Q: What surface of the target does this binder cover?

A: A largely nonpolar patch formed by helices, along with the loops around it. The target is a P-loop containing nucleoside triphosphate hydrolase protein from Glomeromycetes.

Q: Here is the target sequence: MPFQLIVSGSSDSGKTTMIMNLLMGDKNAKDGGERYVLCNDIVLFDRYLDKPKWGIIKDFFDELAQEGKDISFKVYSYTEIPNAQDFDPSRATLVVFEDLMNMPKKIQECIADYFSSGRHSNISSIYVSQKYFLIPKTIRENATHTSIHRGAGSLPDLKRIISQYTEDSKYLVPVIDDLIRKREFIVFDHRRSRTDPLSIRVHWDTSLRSIQN

And the starting design, a 68-residue minibinder: QKPSRYVPPISKEQAKALKKAAKKNNFEIEYTITPDGGVELTFYLKDEDGKVKYPFIVKIPKEDFDPE

Folding the sequences together gives this model.
């Protein structure tokens, strides 16, 4: 099922490490494994195409493709973002938008279509930015998941983020603030009931509420 | 109940591909044996001033680890 993920945090927050591991990591490594995100194509849009971190990911997926895996990874300029409807829906595509918050409004509107309508073309999207509230509202409102890392905002911003997703914000703010300062990341799963223990997680699998005991 | 540091697992085959890709891109690789017998691989670059850039960590079970 396609997802629409926001990743928000400062450049030193560990968010890049999390994204690299999400793309290349293996959920069940001990049992022959499958990647966290099952897809055929990974497409990344950035201002800078030659970053070493993209090179290692590209060569990793080239090795897998040479071994027969139906997978590709490509990096393009943000000026080349296609319409979401132009993708082949028979292939599962993961699209990553790296640090494009300051790009023109027309680009942001194109990205917003990925979040609102991309599932119809079998597209999952990741929008990577530093400050959460500088992300366009239309993108924030259509996310299925939000990952909050250190530096995503001030303490008042953190309070505001948490209050949007739970009635327990007064109780959870100091807990979440402490965790992100320690370079953990918190995931809000907007598809789950607000009473679901996994609606707010530390990383991908640990209920935030269970760590209070 | 303290949460674990986020270090995702990687399969033996994916670790081979990642080590090849890292060498091709001049990433350094550091190996750390964990208390459970597994191995953490830390990948990073050094810039011209010796500062570490783009660090990331994956873990493989000990039985899957190939030091080469």
């Amino acid at each position: 099922m396609p997802f629409q993920l926001i990743v928000s945090g400062s450049s030193d927050s560990g968010k890049t490490t999390m994204i690299m591991n999400l793309l290349m990591g293996d959920k069940n490594a001990k049992d022959g494994g499958e990647r966290y995100v099952l897809c055929n194509d990974i497409v990344l849009f950035d201002r800078y195409l030659d970053k070493p971190k993209w090179g290692i990911i590209k060569d990793f997926f080239d090795e897998l493709a040479q071994e027969g895996k139906d997978i590709s990874f490509k990096v393009y300029s943000y000026t080349e973002i296609p319409n979401a409807q132009d993708f082949d829906p028979s292939r599962a595509t993961l699209v990553v938008f790296e640090d494009l918050m300051n790009m023109p409004k027309k680009i942001q509107e194109c990205i917003a279509d990925y979040f609102s309508s991309g599932r119809h073309s079998n597209i999952s999207s990741i929008y990577v930015s530093q400050k959460y509230f500088l992300i366009p509202k239309t993108i924030r409102e259509n996310a299925t998941h939000t990952s909050i890392h250190r530096g995503a905002g001030s303490l008042p911003d953190l309070k505001r983020i948490i209050s949007q997703y739970t009635e327990d914000s007064k109780y959870l703010v100091p807990v979440i603030d402490d965790l992100i300062r320690k370079r953990e990341f918190i995931v809000f799963d907007h598809r789950r009931s607000r009473t679901d223990p996994l609606s707010i997680r530390v990383h991908w699998d640990t209920s935030l509420r269970s760590i209070q005991n | 109940q303290k949460p674990s540091r986020y270090v995702p697992p990687i399969s033996k085959e994916q670790a081979k591909a990642l080590k090849k890709a890292a060498k091709k891109n001049n990433f350094e690789i550091e190996y750390t044996i964990t208390p459970d017998g597994g191995v953490e691989l830390t990948f990073y670059l050094k810039d011209e001033d010796g500062k570490v850039k783009y660090p990331f960590i994956v873990k493989i079970p000990k039985e899957d680890f190939d030091p080469e």

How do they meet?

A: The binder's N-terminal loop runs past target W204, N21 and D26. Its first helix lies against target I56, D59, F60 and E63, and its fourth strand meets target T17, M20, N21 and M24. All structures and binding outcomes here are computed predictions, not measurements. Each mutant is compared with the working design, the best so far.

Q: Would P61->L make a stronger or a weaker candidate?

A: Neither; it is predicted to be equivalent. Neither proline nor leucine at this fourth-strand position keeps contact with the target, so the starting design stands.

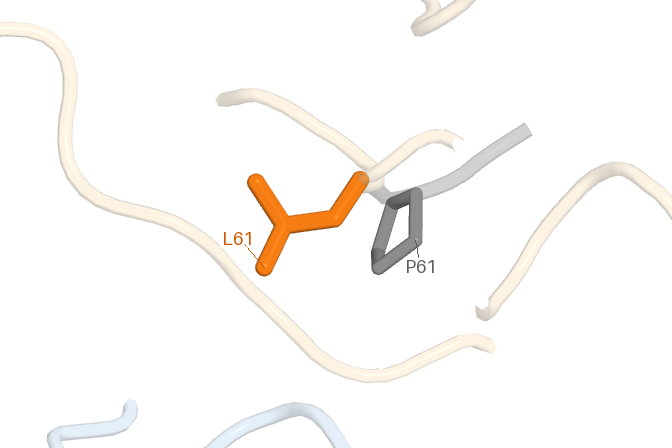
P61->L, with the old side chain gray and the new one orange; target residues, blue in other close-ups, are too distant to appear. Here and below, any dashes link polar atoms that lie close in one sampled model; some don't hold up in repeat predictions, and the text doesn't count them.

Q: Is binding impaired by A22->F?

A: Yes, severely, in the prediction. Alanine in the first helix only grazes target I56. Phenylalanine presses against it, but binder L18, N25 and L45 lose their respective contacts with target I56, G55 and P52. The ring probably crowds its neighbours.

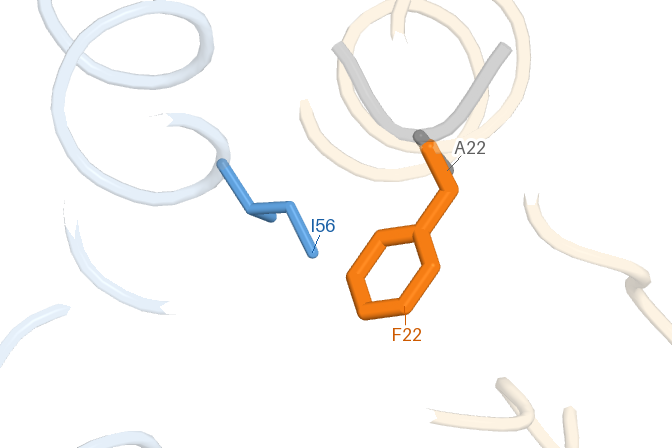
A22->F beside target I56.

Q: Does F56->Y make a better or a worse binder?

A: A worse one, as modelled. This fourth-strand phenylalanine nestles among target T17, M20, M24 and I56. Tyrosine trades I56 for target N21, perhaps because its hydroxyl is ill suited to so nonpolar a site.

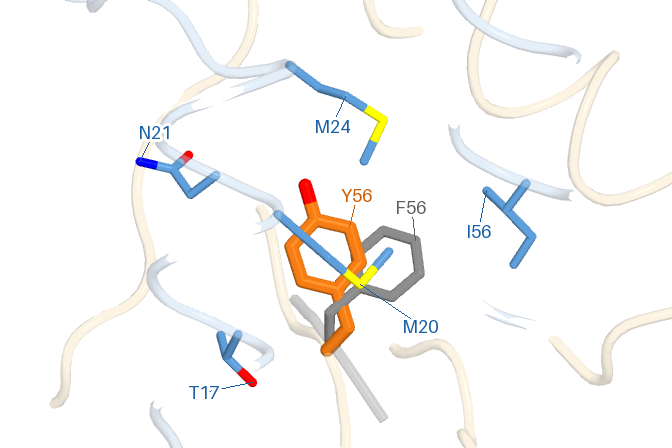
F56->Y among target T17, M20, N21, M24 and I56.

Q: Should P8->A go into affinity maturation?

A: Yes; it is predicted to boost binding, and it joins the working design. Alanine keeps proline's contact with target N21 and adds Y36. In the same loop, binder P3 reaches target T17, while binder S4 meets target G14 and hydrogen-bonds to the R183 backbone. Removing a rigid proline may let the loop settle better.

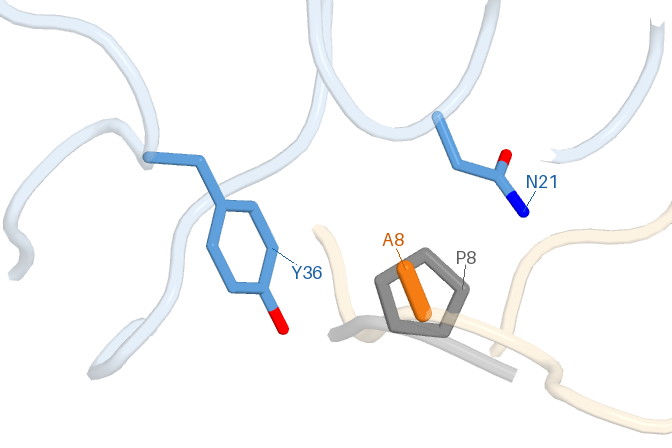
P8->A with target N21 and Y36.

Q: Is P9->Y expected to increase affinity?

A: No; a large decrease is expected. This loop position keeps its backbone hydrogen bond to target D26, and tyrosine adds contact with target K30. However, the new contacts of binder P3 and S4 vanish, suggesting that this proline helps position the loop.

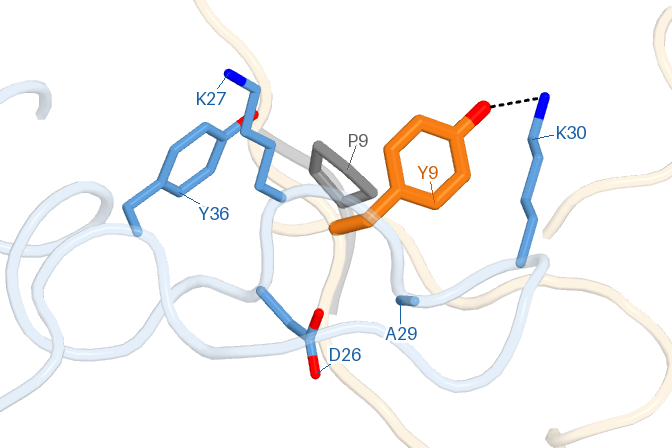
P9->Y near target D26, A29 and K30.

Q: Would the F56->K mutant be stronger or weaker?

A: Far weaker, by prediction. The mutant cannot be placed reliably on the target, so its contacts are unknown. Burying a charge where phenylalanine meets target M20, M24 and I56 is likely costly.

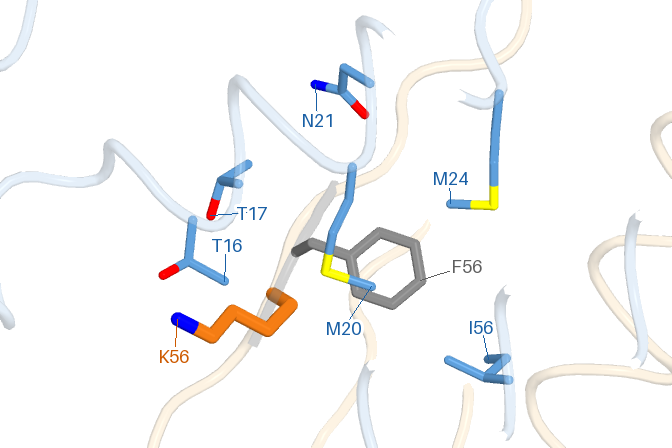
F56->K laid onto the earlier design's pose, near target M20, M24 and I56.

Q: Does F56->T impair binding?

A: Yes, predicted binding falls sharply, again with no dependable bound arrangement. Threonine is uncharged, but probably too small and polar to replace the ring between the target's methionines and I56.

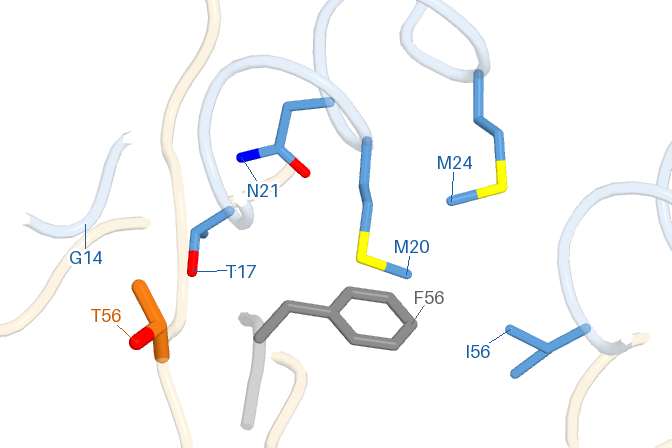
F56->T laid onto the earlier design's pose, near target T17, M20, M24 and I56.

Q: Is the binder better or worse with F27->A?

A: Much worse, as computed. This loop phenylalanine rests on target P52 and I56, whereas alanine merely brushes I56. Lost hydrophobic packing is the likely cause.

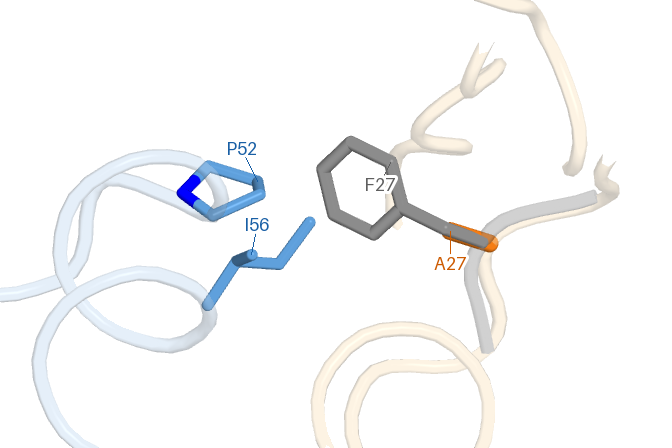
F27->A beside target P52 and I56.

Q: Does E13->K belong in a maturation round?

A: It is optional; predicted binding is about the same, and E13 stays. Neither side chain at this first-helix position holds on to the target, which may be why reversing the charge matters little.

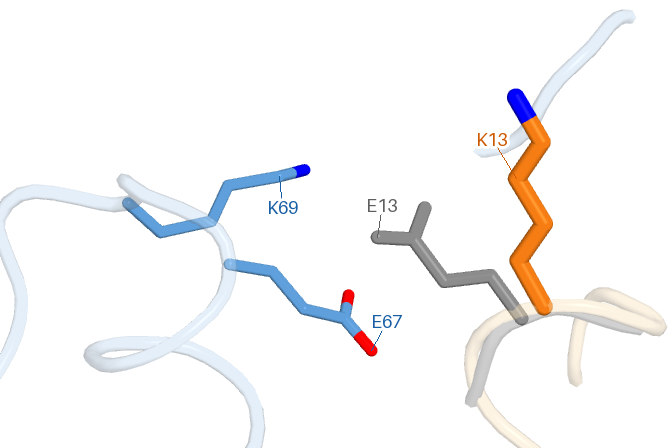
E13->K with target E67 and K69.

Q: Should we expect higher affinity from P9->F?

A: No; a steep drop is expected. The backbone bond to target D26 survives, but the loop's contacts shift: binder Y6 gains target G14 and T17, while binder S4 and P3 lose them. With both aromatic replacements faring badly, proline's constraint on the backbone seems to matter.

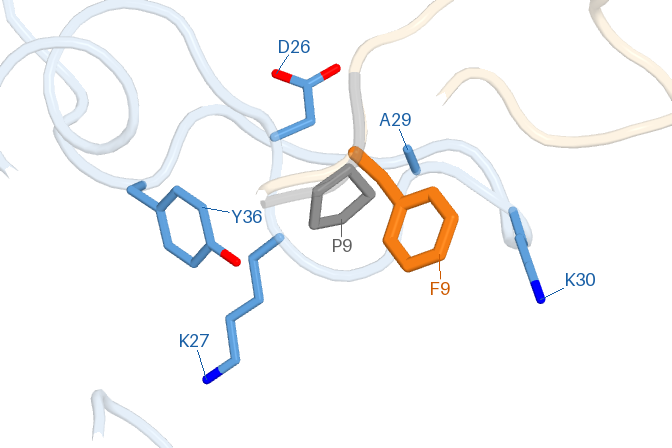
P9->F near target D26, A29 and K30.

Q: Would G38->Y give a stronger or a weaker candidate?

A: Stronger, the prediction says, and it joins P8->A in the working design. Glycine in the second strand has no lasting target contact; tyrosine lies against target K30, as binder P61 now does too. An aromatic ring suits lysine's long, positively charged side chain, and plausibly extends the interface.

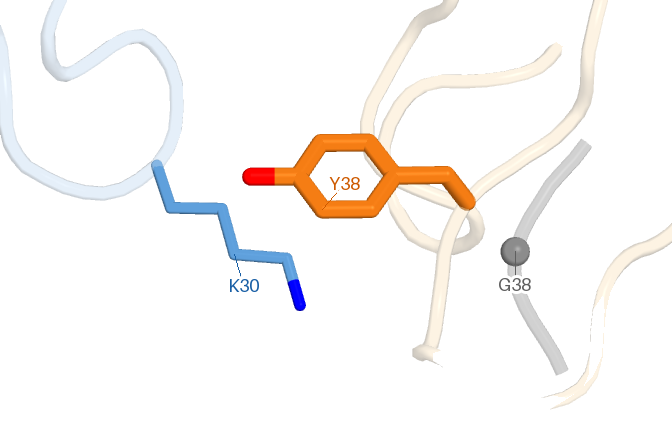
G38->Y beside target K30.

Q: Is binding hurt by K24->R?

A: Yes, it is predicted to suffer. Lysine in the first helix touches target D59 and forms a salt bridge with E63. Arginine keeps only the bridge, and binder L18 loses target M24. The broader charged group may disturb how the helix sits.

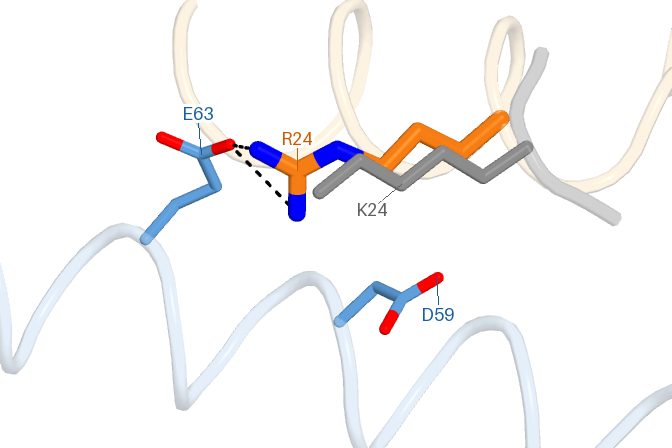
K24->R with target D59 and E63.

Q: Does V58->N turn this into a better or a worse binder?

A: A worse binder is predicted. Valine in the fourth strand skims target N21 and M24. Asparagine hydrogen-bonds to N21, but the backbone of binder A8 loses its own bond to that residue. The new bond may simply displace a useful one.

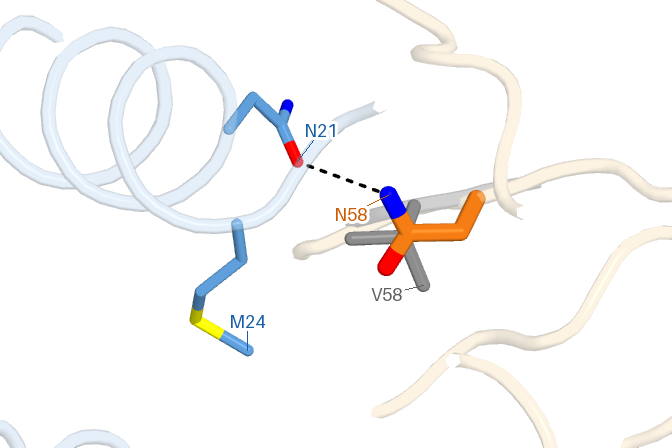
V58->N beside target N21 and M24.

Q: Should F56->D be taken into maturation?

A: No; it is predicted to undermine binding badly, leaving no trustworthy placement on the target. Short, charged aspartate seems a poor substitute for a ring surrounded by target T17, M20, M24 and I56.

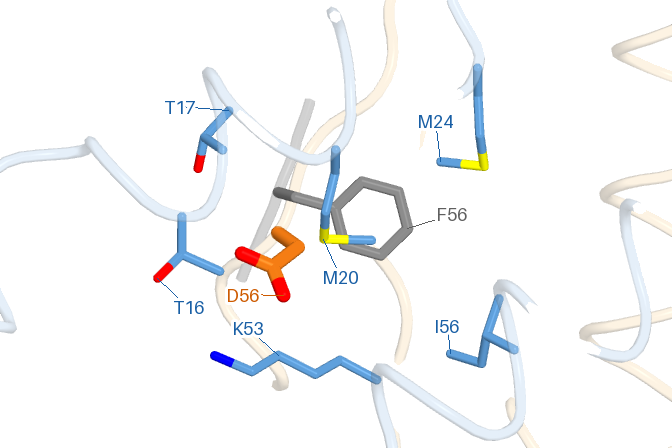
F56->D with target T17, M20, M24 and I56.

Q: Is R5->H likely to raise affinity?

A: No; little difference is expected, and R5 stays. Arginine in this loop only grazes target E184, and histidine is similarly marginal against target R183 and E184.

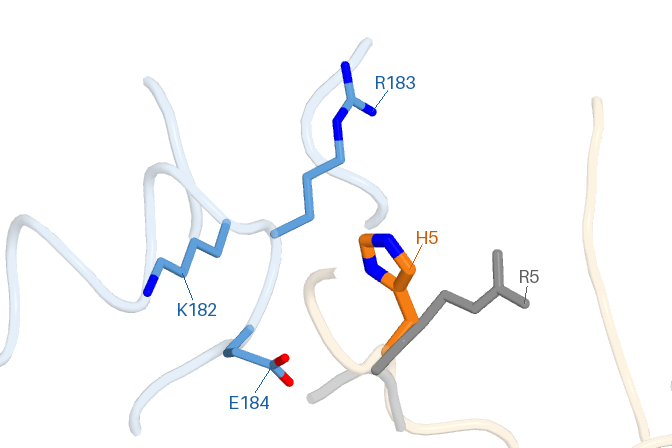
R5->H near target K182, R183 and E184.

Q: Would the Y6->W mutant bind more strongly or more weakly?

A: More strongly, as modelled, so the change enters the working design. Tyrosine in this loop hydrogen-bonds to target Y36 and sits against F185, H203 and W204. Tryptophan gives up the bond but touches all those target residues, plus M18, N21 and L22. Its larger ring appears to fill this mostly hydrophobic pocket better.

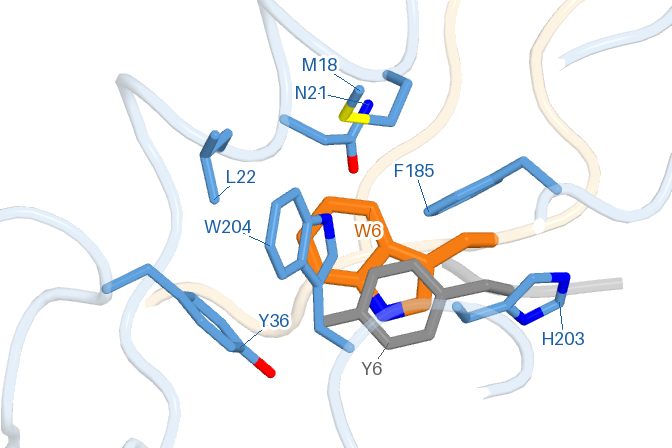
Y6->W among target M18, N21, L22, Y36, F185, H203 and W204.

Q: With W6 in the binder, does K24->R impair binding?

A: Yes, the prediction is again worse. Lysine now only brushes target D59, and arginine forms a salt bridge with it, yet binder F56 loses target I56. Both arginine mutants lose a hydrophobic contact elsewhere, which may outweigh any charge pairing.

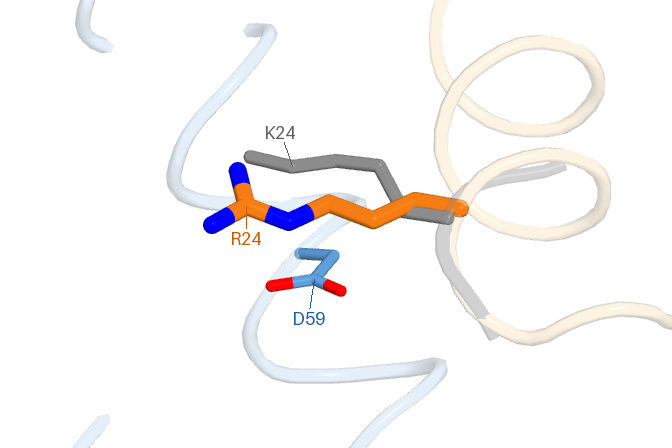
K24->R beside target D59.

Q: Is the binder better or worse after I33->P?

A: Neither; it is predicted to stay comparable, and I33 remains. Neither residue at this first-strand position makes sustained contact with the target.

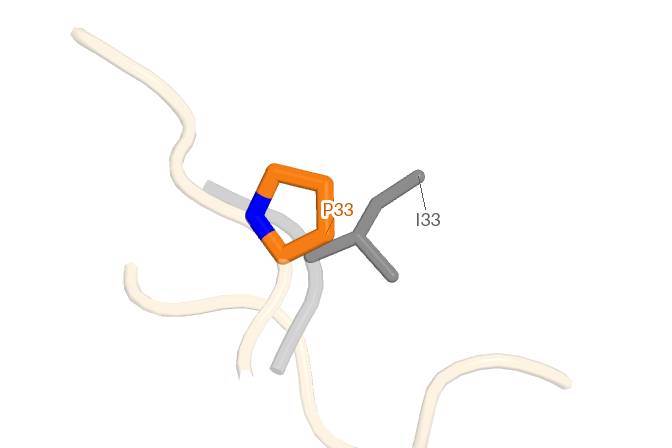
I33->P, with no target residue near enough to show.

Q: Which design comes out best overall?

A: The one carrying P8->A, G38->Y and Y6->W. It is predicted to bind far better than the start, with a confidently modelled interface. Its sequence is: QKPSRWVAPISKEQAKALKKAAKKNNFEIEYTITPDGYVELTFYLKDEDGKVKYPFIVKIPKEDFDPE

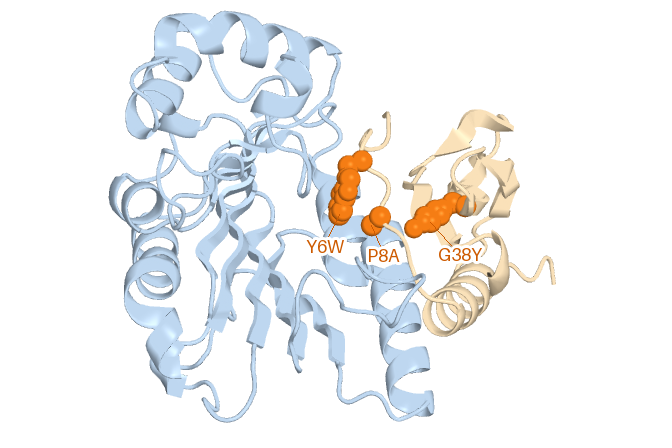
The final complex, with the target pale blue, the binder pale orange and the changed side chains W6, A8 and Y38 as orange spheres.

Q: What does this target want from a binder?

A: The predictions favor well-fitted aromatic anchors: binder F56 against target M20, M24 and I56, binder F27 on target P52 and I56, and binder W6 in the pocket around target F185 and W204. In the modelled helix, binder L18 and A21 cover target I56 and F60, while binder K20 and N25 pair with target E63 and D59, though no mutant tests those positions.

They also favor alanine at binder position 8 and proline at 9, whose backbones bond to target N21 and D26. Tyrosine is preferred to glycine at 38, although in the final design it is binder P61 that keeps contact with target K30.

On the binder, they argue against polar or charged replacements for F56, even tyrosine, and against shrinking F27, aromatic rings at 9 or 22, arginine at 24 and asparagine at 58. A new contact can come at the expense of better ones nearby.